Interviewer: What are the two sequences?

Designer: The target is calmodulin from *Ectocarpus*, possibly one domain of it: MSLSQEEIDACQEAFREVDVGRRGNINVWELRIVLQELGQNPTDKEFFEVVSTVDREMKGLIDFTSFLKIVASQKSVRSIWSGDSGDLVDAFVACGGNPDETGSADVDKIVKIVKTDFGLDVDIEAIIDTLDVDGAGQLGFAQFKEMLTAS
The binder is a 93-residue miniprotein, and its starting sequence is: SSSELYLLFAGAFLYVIRNNGTEEEISEIVKSFLENFSEEERNEVYEAIVKFVPEPSRRPAKYALKSIEDAGKRGDWALAKRYSKVVLELINQ

The two are predicted to dock like this:
């Protein structure tokens, strides 16, 4: 579960807009408003399923940390059926990815680890260029796995 | 006794929910609920209501019931009515 700094900043701004009185928490209906501002539109049923999980004592008040957990839970997360790729996941995390295979590996970190930490003289940039089709400098887990297994 | 009173009220509350009660019907039952029960007693009523909900959905249902109460404390009967529909959906799963 991971939010980028840009996502965290957007969450903070949205939270502050509804946190009248700057108490550091919002109530349940204010939470619904903030989620909508962030483009998340759970049904009422889905909303209560998520909020009841995070607000375990059912106080009806959501602090910023709990709000971030709710927002992060709404992101697409791959269904993890246990695979034999534990070593691949560890490598992915070392490059900036998440343990649940979400997020992305940073190309600059991949190059540093391969060439500097492992000391390998491999033209890893050529391989990355074929996988980083949008040129974003980021590889999802599937691309990261293909990079390592195709070598 | 107290147990009988909680069950009678839980039944009435559930009846209003199951019959898609109007905002006025919801407001009447919630106002009576707030007037006649302490916070601890209201929790017992909720525990009685959620026994009619499939076990995986009991926490969301209880949360929705508490949210109906909170909406009612603010006089937001449209929201209280909207959330009562969630309880109905969870019962009918």
């Amino acid at each position: 579960m991971s939010l980028s700094q840009e996502e965290i900043d957007a969450c903070q701004e949205a939270f502050r807009e509804v946190d009248v009185g700057r108490r550091g928490n919002i109530n349940v209906w204010e939470l619904r408003i903030v989620l909508q501002e962030l483009g998340q539109n759970p049904t009422d049923k889905e909303f209560f399923e998520v909020v009841s999980t995070v607000d375990r004592e059912m106080k009806g008040l959501i602090d910023f940390t709990s709000f971030l957990k709710i927002v992060a839970s709404q992101k697409s997360v791959r269904s993890i059926w246990s695979g034999d790729s534990g070593d691949l996941v560890d490598a992915f995390v070392a490059c900036g990815g998440n343990p649940d295979e979400t997020g992305s590996a940073d190309v600059d970190k991949i190059v540093k680890i391969v060439k500097t930490d492992f000391g390998l003289d491999v033209d890893i940039e050529a391989i990355i260029d074929t996988l980083d089709v949008d040129g974003a400098g980021q590889l999802g887990f599937a691309q990261f796995k293909e990079m390592l297994t195709a070598s | 006794s107290s147990s009988e009173l909680y069950l009678l009220f839980a039944g009435a509350f559930l009846y209003v929910i199951r019959n898609n009660g109007t905002e006025e019907e919801i407001s009447e039952i919630v106002k009576s609920f707030l007037e006649n029960f302490s916070e601890e007693e209201r929790n017992e009523v909720y525990e009685a209501i959620v026994k009619f909900v499939p076990e995986p959905s009991r926490r969301p249902a209880k949360y929705a019931l508490k949210s109906i109460e909170d909406a009612g404390k603010r006089g937001d009967w449209a929201l209280a009515k909207r959330y009562s529909k969630v309880v109905l959906e969870l019962i009918n799963q």

Interviewer: Where do they meet, and how is a better design recognised?

Designer: The target offers Phe48 with Val28, Trp29 and Val51 around it, charged neighbours Arg32, Asp44, Lys45 and Glu49, and a loop from Asp55 to Ile62 that includes Met58. The binder covers this with helices 4 and 5. Everything here, structures and outcomes alike, is computed, not measured; whether any design really binds is unknown.

Interviewer: The first mutant is P60F + A64Y + V86T. What do the old residues touch? And briefly: P60F + A64Y + V86T and binding?

Designer: On helix 4, the binder's Pro60 packs against the target's Phe48 and Glu49, and Ala64 against Phe48. On helix 5, Val86 meets Asp44, Lys45 and Phe48. Predicted effect: impairs it. The model gives no trustworthy placement, so new contacts can't be read. Two bulky rings may be too much for this space, but the three swaps can't be separated. The start remains the best design so far.

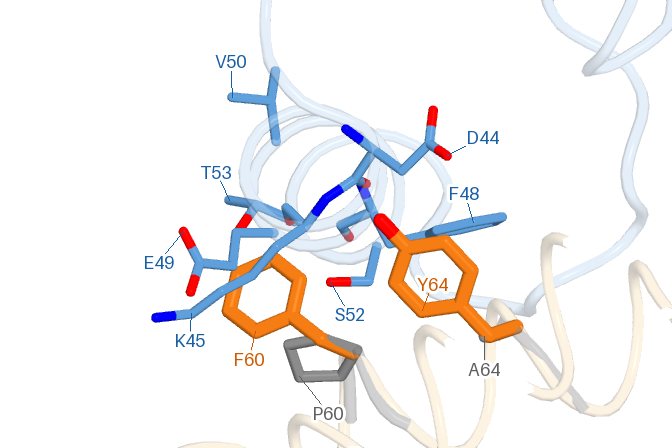
Close-up of P60F and A64Y laid onto the earlier design's pose, old side chains gray, new ones orange and target residues blue, including Lys45, Phe48 and Glu49. These views use one predicted model apiece and draw its polar contacts as dashes; only those that persist from model to model count as bonds in the text.

Interviewer: Next, K66E on helix 4. What does Lys66 do? True or false: relative to the best design so far, K66E would favor binding to the target.

Designer: The binder's Lys66 lies against the target's Met58. False; it is predicted to disfavor binding, and by a large margin. Again the complex isn't modelled reliably enough to list contacts. A likely reason is charge: the swap turns a positive residue negative near a target loop that carries Asp55 and Glu57. Lys66 stays.

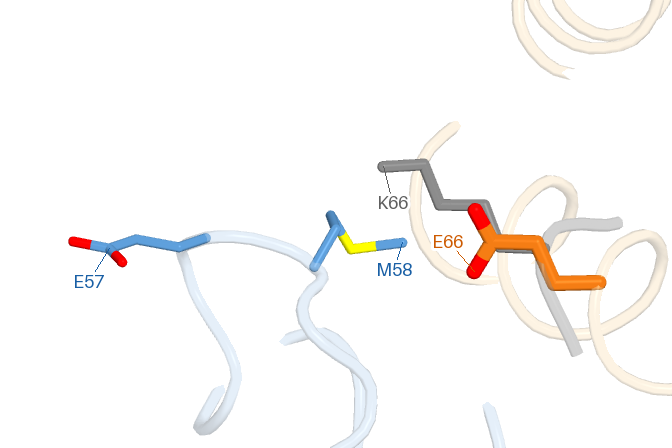
Close-up of K66E beside the target's Glu57 and Met58.

Interviewer: Now Q93E, at the binder's last residue. What is there before? Label the Q93E variant as gain, loss, or neutral with respect to binding.

Designer: Gln93 sits in a loop and only grazes the target's Lys45. Predicted label: neutral. The new Glu93 forms a salt bridge with Lys45 but also comes close to the target's Glu49, a like charge. Perhaps the attraction and the repulsion offset each other. The best design so far keeps Gln93.

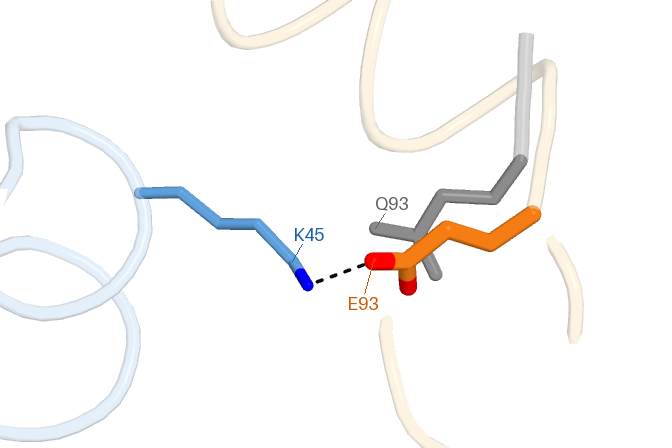
Close-up of Q93E near the target's Lys45.

Interviewer: L90F, on helix 5. What does Leu90 touch, and does L90F leave binding intact?

Designer: The binder's Leu90 packs on the target's Lys45 alone. Yes, and it is predicted to improve it. Phe90 keeps Lys45 and adds Phe48 and Glu49. The larger aromatic side chain probably covers more of the surface, including another aromatic ring. L90F is carried forward into the best design so far.

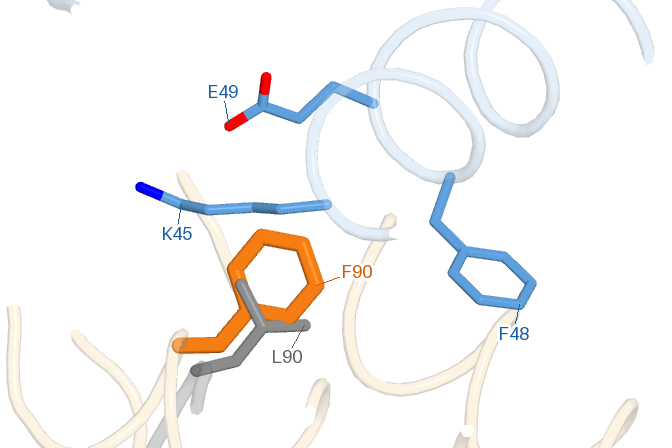
Close-up of L90F with the target's Lys45, Phe48 and Glu49.

Interviewer: On that design, P60T. What does Pro60 contribute? Briefly: P60T and binding?

Designer: The binder's Pro60 packs on the target's Phe48 and Glu49. Expected effect: impairs it. Thr60 keeps both contacts and even gains a hydrogen bond to the target's Ser52. Elsewhere, though, Val86 loses Lys45, and Phe90 loses Phe48 and Glu49. Those losses on helix 5 may outweigh the new bond. Pro60 is retained.

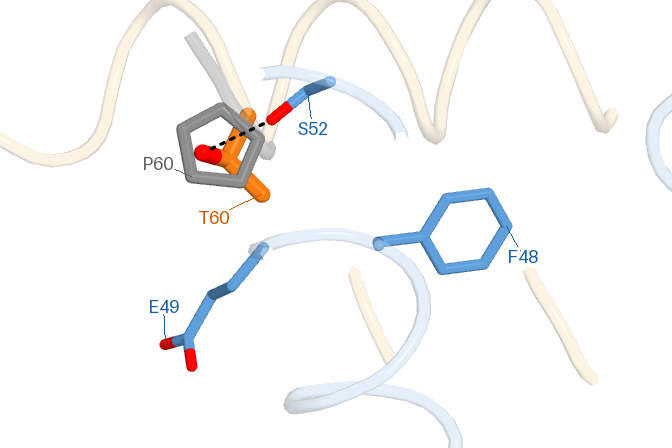
Close-up of P60T with the target's Phe48, Glu49 and Ser52.

Interviewer: Y83W, on helix 5. What does Tyr83 touch? True or false: relative to the best design so far, Y83W would favor binding to the target.

Designer: The binder's Tyr83 packs on the target's Phe48 only. True, by prediction, and the gain is large. Trp83 reaches Trp29, Arg32 and Asp44 as well as Phe48. Arg59 also picks up Ser52, while Val86 loses Lys45. The bigger aromatic surface is the likely reason. Y83W joins L90F in the best design so far.

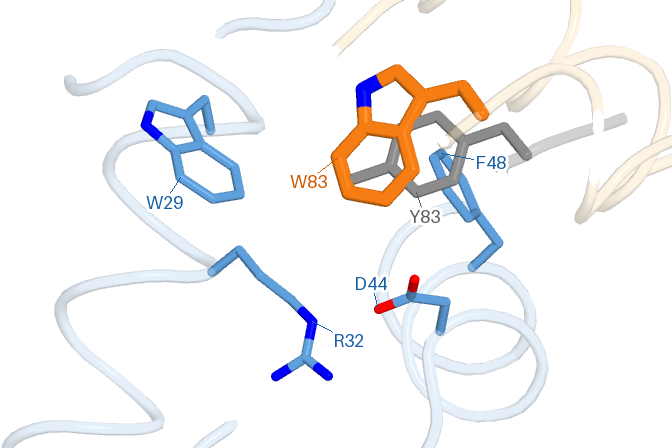
Close-up of Y83W with the target's Trp29, Arg32, Asp44 and Phe48.

Interviewer: V86A, also on helix 5. What does Val86 touch now? Label the V86A variant as gain, loss, or neutral with respect to binding.

Designer: The binder's Val86 packs on the target's Asp44 and Phe48. Predicted label: neutral. Ala86 keeps Phe48 and drops Asp44, while the binder's Arg82 gains packing on Asp44 and Trp83 gains Val28. The neighbours may make up for the smaller side chain. Val86 stays in the best design so far.

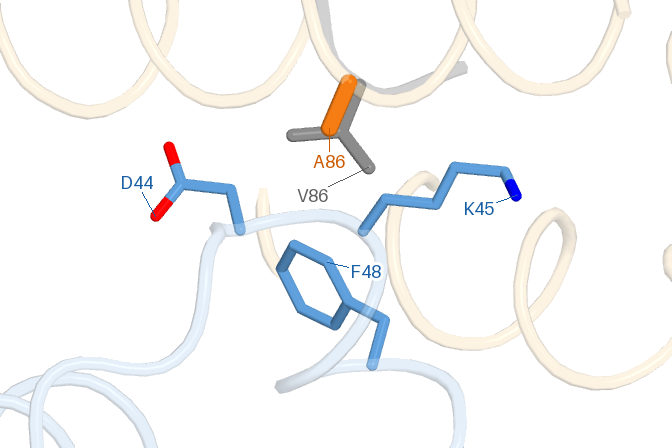
Close-up of V86A with the target's Asp44, Lys45 and Phe48.

Interviewer: A triple mutant: Y63F + L79W + E89W. What do the old residues do, and does Y63F + L79W + E89W leave binding intact?

Designer: On helix 4, the binder's Tyr63 packs on the target's Val28, Phe48, Val51, Ser52, Asp55 and Met58, and hydrogen-bonds to Asp55. On helix 5, Leu79 packs on Trp29, and Glu89 sits at the edge of Lys45. No, it is predicted to impair binding badly. There is no dependable model of the new contacts. Phe lacks tyrosine's hydroxyl, so the bond to Asp55 is probably at risk, but no single swap can be blamed. Nothing is adopted.

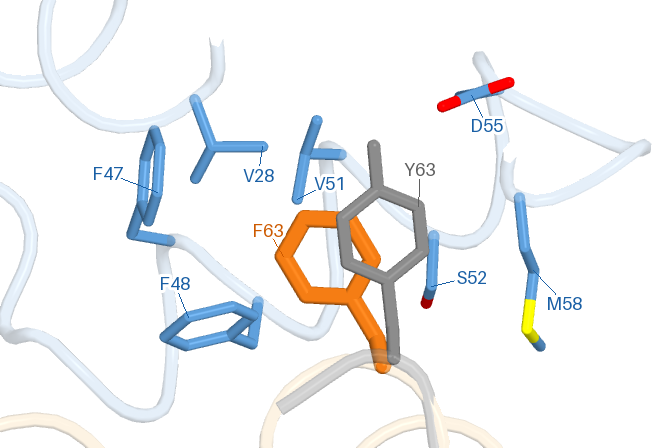
Close-up of Y63F laid onto the earlier design's pose, with target residues including Phe48, Asp55 and Met58.

Interviewer: Another triple: L5E + L7E + K62L. What do those residues touch? Briefly: L5E + L7E + K62L and binding?

Designer: Leu5 and Leu7, on the binder's helix 1, have no steady contact with the target. Lys62, on helix 4, packs on the target's Met58. Predicted effect: improves it. The two glutamates still touch nothing steadily, Leu62 keeps Met58, and Arg59 loses a hydrogen bond to the backbone of Asp55. The contacts don't explain the gain, and the swaps can't be credited separately. All three are carried forward.

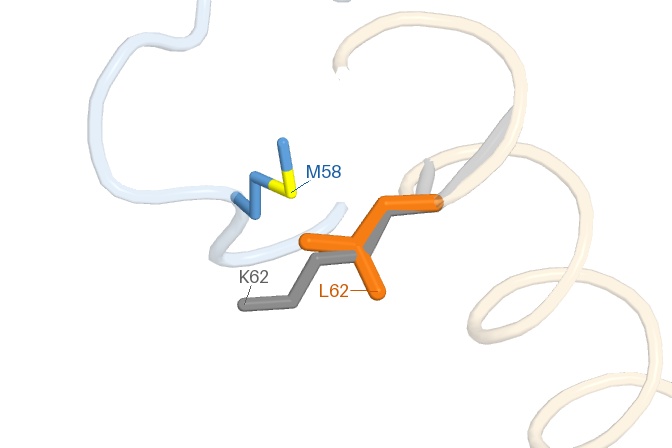
Close-up of K62L against the target's Met58.

Interviewer: E89V alone, on helix 5. What is Glu89 doing? True or false: relative to the best design so far, E89V would favor binding to the target.

Designer: The binder's Glu89 makes only slight contact with the target's Lys45. False; it is predicted to disfavor binding strongly. Val89 has no steady contact. Trp83 gains Val28, but Arg59 loses Arg56, and Pro60 and Tyr63 both lose Phe48. Losing a negative charge near a lysine is a plausible cause. Glu89 stays.

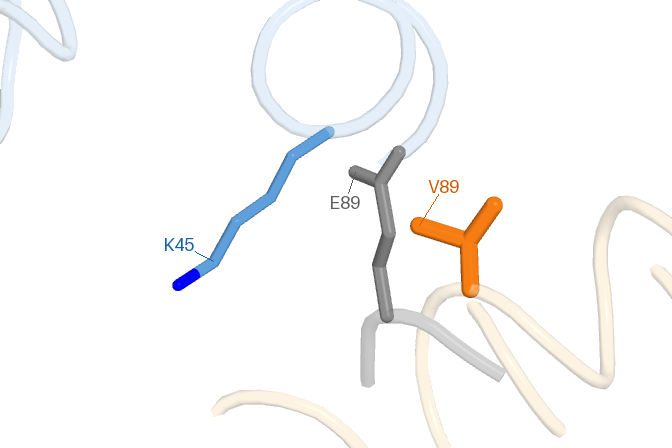
Close-up of E89V near the target's Lys45.

Interviewer: V86Y. Val86 still touches Asp44 and Phe48? Label the V86Y variant as gain, loss, or neutral with respect to binding.

Designer: It does, both on the target. Predicted label: loss, and a large one. Tyr86 packs on Asp44, Lys45 and Phe48, one more residue than before. But the binder's Trp83 loses Asp44, and Phe90 loses Phe48 and Glu49. The bulkier side chain probably disturbs its aromatic neighbours. Val86 remains.

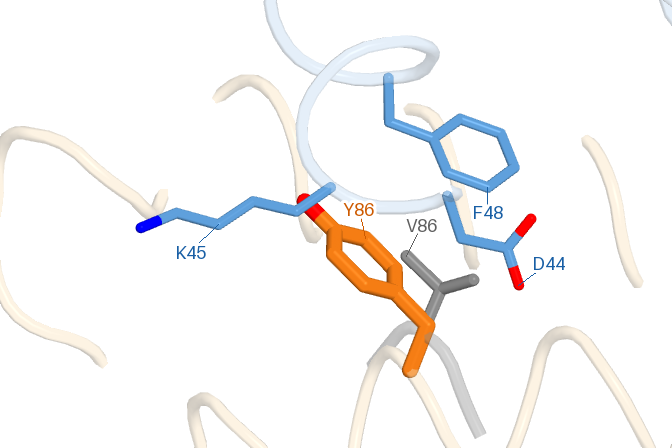
Close-up of V86Y with the target's Asp44, Lys45 and Phe48.

Interviewer: V86A again, now on the updated design. The old contacts are the same, so does V86A leave binding intact?

Designer: Yes, essentially untouched, by prediction. Ala86 keeps both of Val86's contacts, the target's Asp44 and Phe48. Around it, Arg59 gains a hydrogen bond to the backbone of Asp55, Arg74 gains Trp29 and Arg82 packs on Asp44, while Leu79 loses Trp29. A small apolar residue seems to be enough here. The best design so far is unchanged.

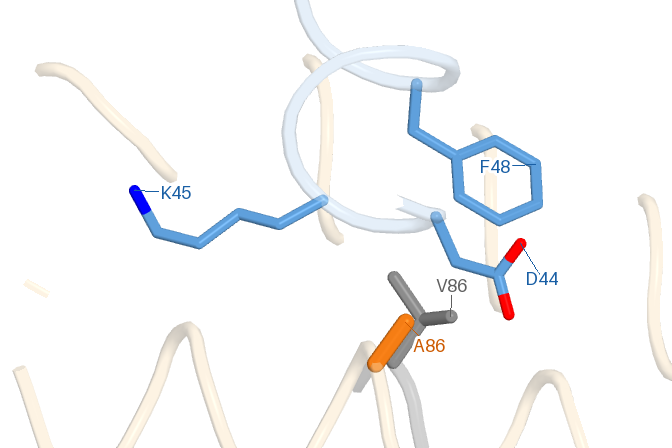
Close-up of V86A in the updated design, with the target's Asp44, Lys45 and Phe48.

Interviewer: W83Y, which restores the original residue. What does Trp83 touch now? Briefly: W83Y and binding?

Designer: The binder's Trp83 packs on the target's Trp29, Asp44 and Phe48. Expected effect: impairs it, severely. Tyr83 holds only Phe48, though Arg74 gains Trp29. The smaller ring likely gives up too much contact. Trp83 stays.

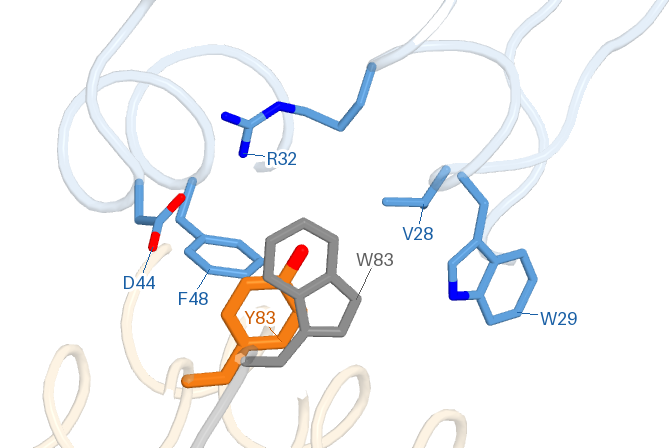
Close-up of W83Y with target residues including Trp29, Asp44 and Phe48.

Interviewer: L62E, on helix 4. Leu62 packs on Met58. True or false: relative to the best design so far, L62E would favor binding to the target.

Designer: False; binding is predicted to be unaffected. Glu62 still packs on the target's Met58, which may be why little changes. So this position seems to tolerate either an apolar or a negative side chain. Leu62 is kept.

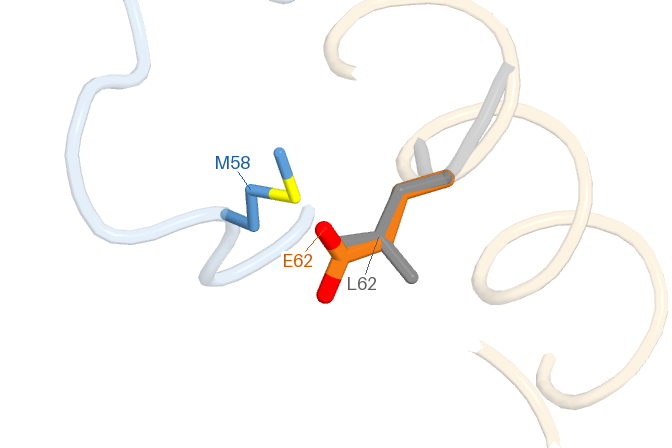
Close-up of L62E against the target's Met58.

Interviewer: L62Y + K66V + E89G. What is at stake? Label the L62Y + K66V + E89G variant as gain, loss, or neutral with respect to binding.

Designer: The binder's Leu62 and Lys66 both pack on the target's Met58, and Glu89 skirts Lys45. Predicted label: loss, a large one. Tyr62 keeps Met58, Val66 almost loses it, and Gly89 has no steady contact. Two charged side chains disappear at once, which may matter, but the shares can't be divided. None is adopted.

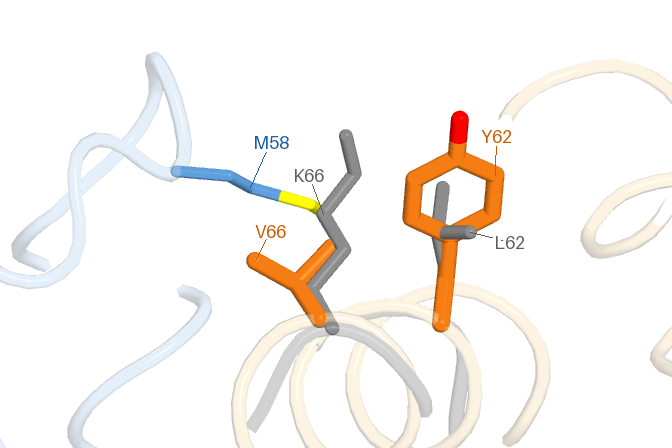
Close-up of L62Y and K66V near the target's Met58.

Interviewer: A64V + W83Y + F90Y. What do the old residues hold, and does A64V + W83Y + F90Y leave binding intact?

Designer: The binder's Ala64 packs on the target's Phe48; Trp83 on Trp29, Asp44 and Phe48; Phe90 on Lys45, Phe48 and Glu49. No, it is predicted to impair binding. Val64 keeps Phe48, and Tyr83 keeps only Phe48. Tyr90 hydrogen-bonds to the backbone of Lys45 but loses Phe48. Arg59 gains a hydrogen bond to the backbone of Asp55, while Pro60 and Val86 lose Phe48. W83Y is harmful alone, so it probably contributes; the other two remain unresolved. The best design so far stands.

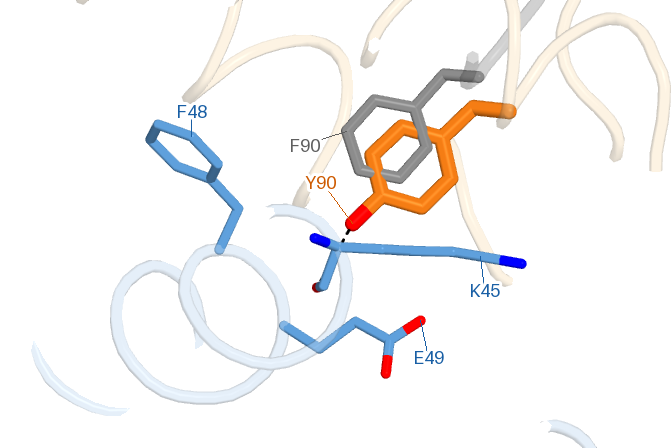
Close-up of F90Y with the target's Lys45, Phe48 and Glu49.

Interviewer: W83F, at the same tryptophan, with the same three contacts. Briefly: W83F and binding?

Designer: Predicted effect: impairs it. Phe83 keeps the target's Phe48 but loses Trp29 and Asp44, the same shortfall as with tyrosine. An aromatic ring alone seems insufficient; tryptophan's size appears to matter. Trp83 stays.

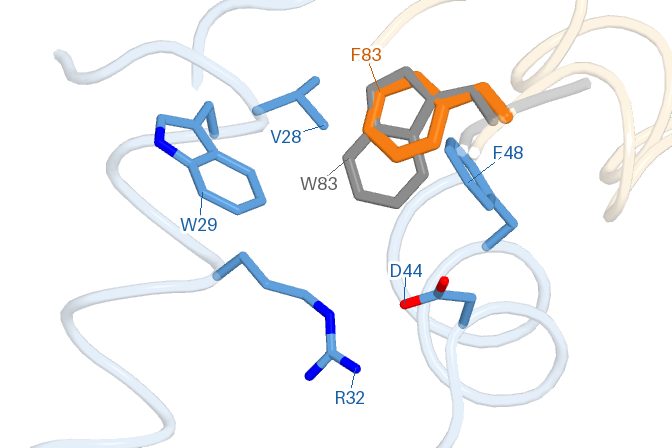
Close-up of W83F with target residues including Trp29, Asp44 and Phe48.

Interviewer: E89L. Glu89 still only skims Lys45. True or false: relative to the best design so far, E89L would favor binding to the target.

Designer: False; it is predicted to disfavor binding. Leu89 actually packs on the target's Asp44 and Lys45, and Trp83 gains Val28. Yet Arg59 loses Arg56, and Pro60 and Tyr63 lose Phe48. As with valine, the missing negative charge near Lys45 may be the reason. Glu89 is retained.

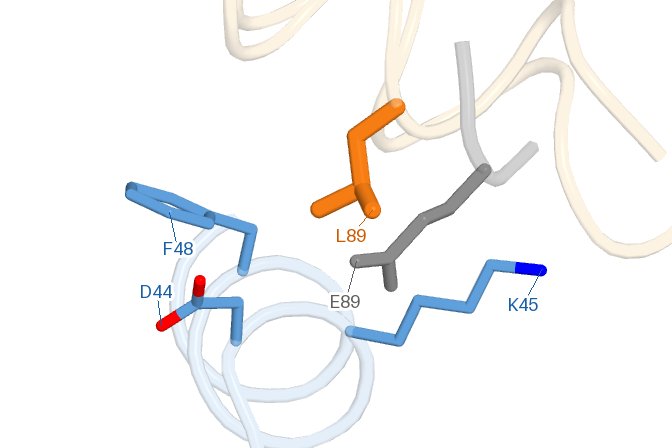
Close-up of E89L with the target's Asp44, Lys45 and Phe48.

Interviewer: Which design is the overall best?

Designer: The one carrying L5E + L7E + K62L + Y83W + L90F, predicted to be far better than the start. Its sequence is: SSSEEYELFAGAFLYVIRNNGTEEEISEIVKSFLENFSEEERNEVYEAIVKFVPEPSRRPALYALKSIEDAGKRGDWALAKRWSKVVLEFINQ

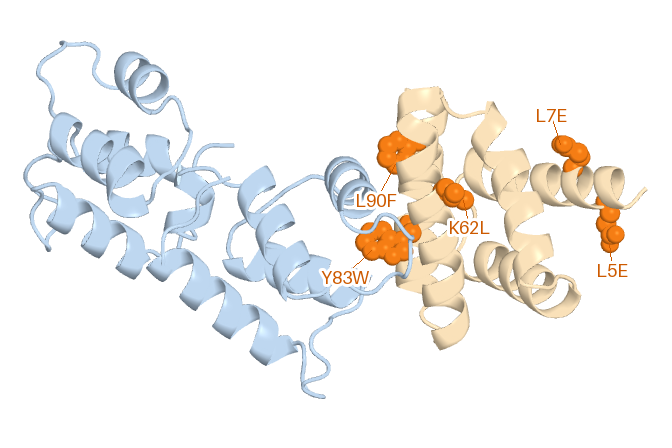
The whole final complex, target pale blue and binder pale orange, with the changed side chains as orange spheres.

Interviewer: So what does this target want from a binder?

Designer: The predictions favor large aromatics on helix 5 around the target's Phe48: tryptophan at 83, where tyrosine and phenylalanine both fall short, and phenylalanine at 90, which beats leucine. Between them, position 86 wants something small and apolar; valine and alanine do equally well, while tyrosine is costly.

Charge matters too. Glutamate at 89, near the target's Lys45, is worth keeping even though it makes little contact: valine and leucine both hurt. Lysine at 66 should not become glutamate; valine there is tested only in company. Arg82, never varied, forms a salt bridge with the target's Asp44.

On helix 4, proline at 60 is favored over threonine. Tyr63 has the broadest set of contacts, though its replacement is tried only alongside others. Position 62 is forgiving: leucine and glutamate rank alike. The benefit seen with L5E + L7E + K62L still has no clear owner.

The broader caution is that a new contact isn't automatically a gain. P60T, V86Y and E89L each add one, lose others elsewhere, and are predicted to bind worse.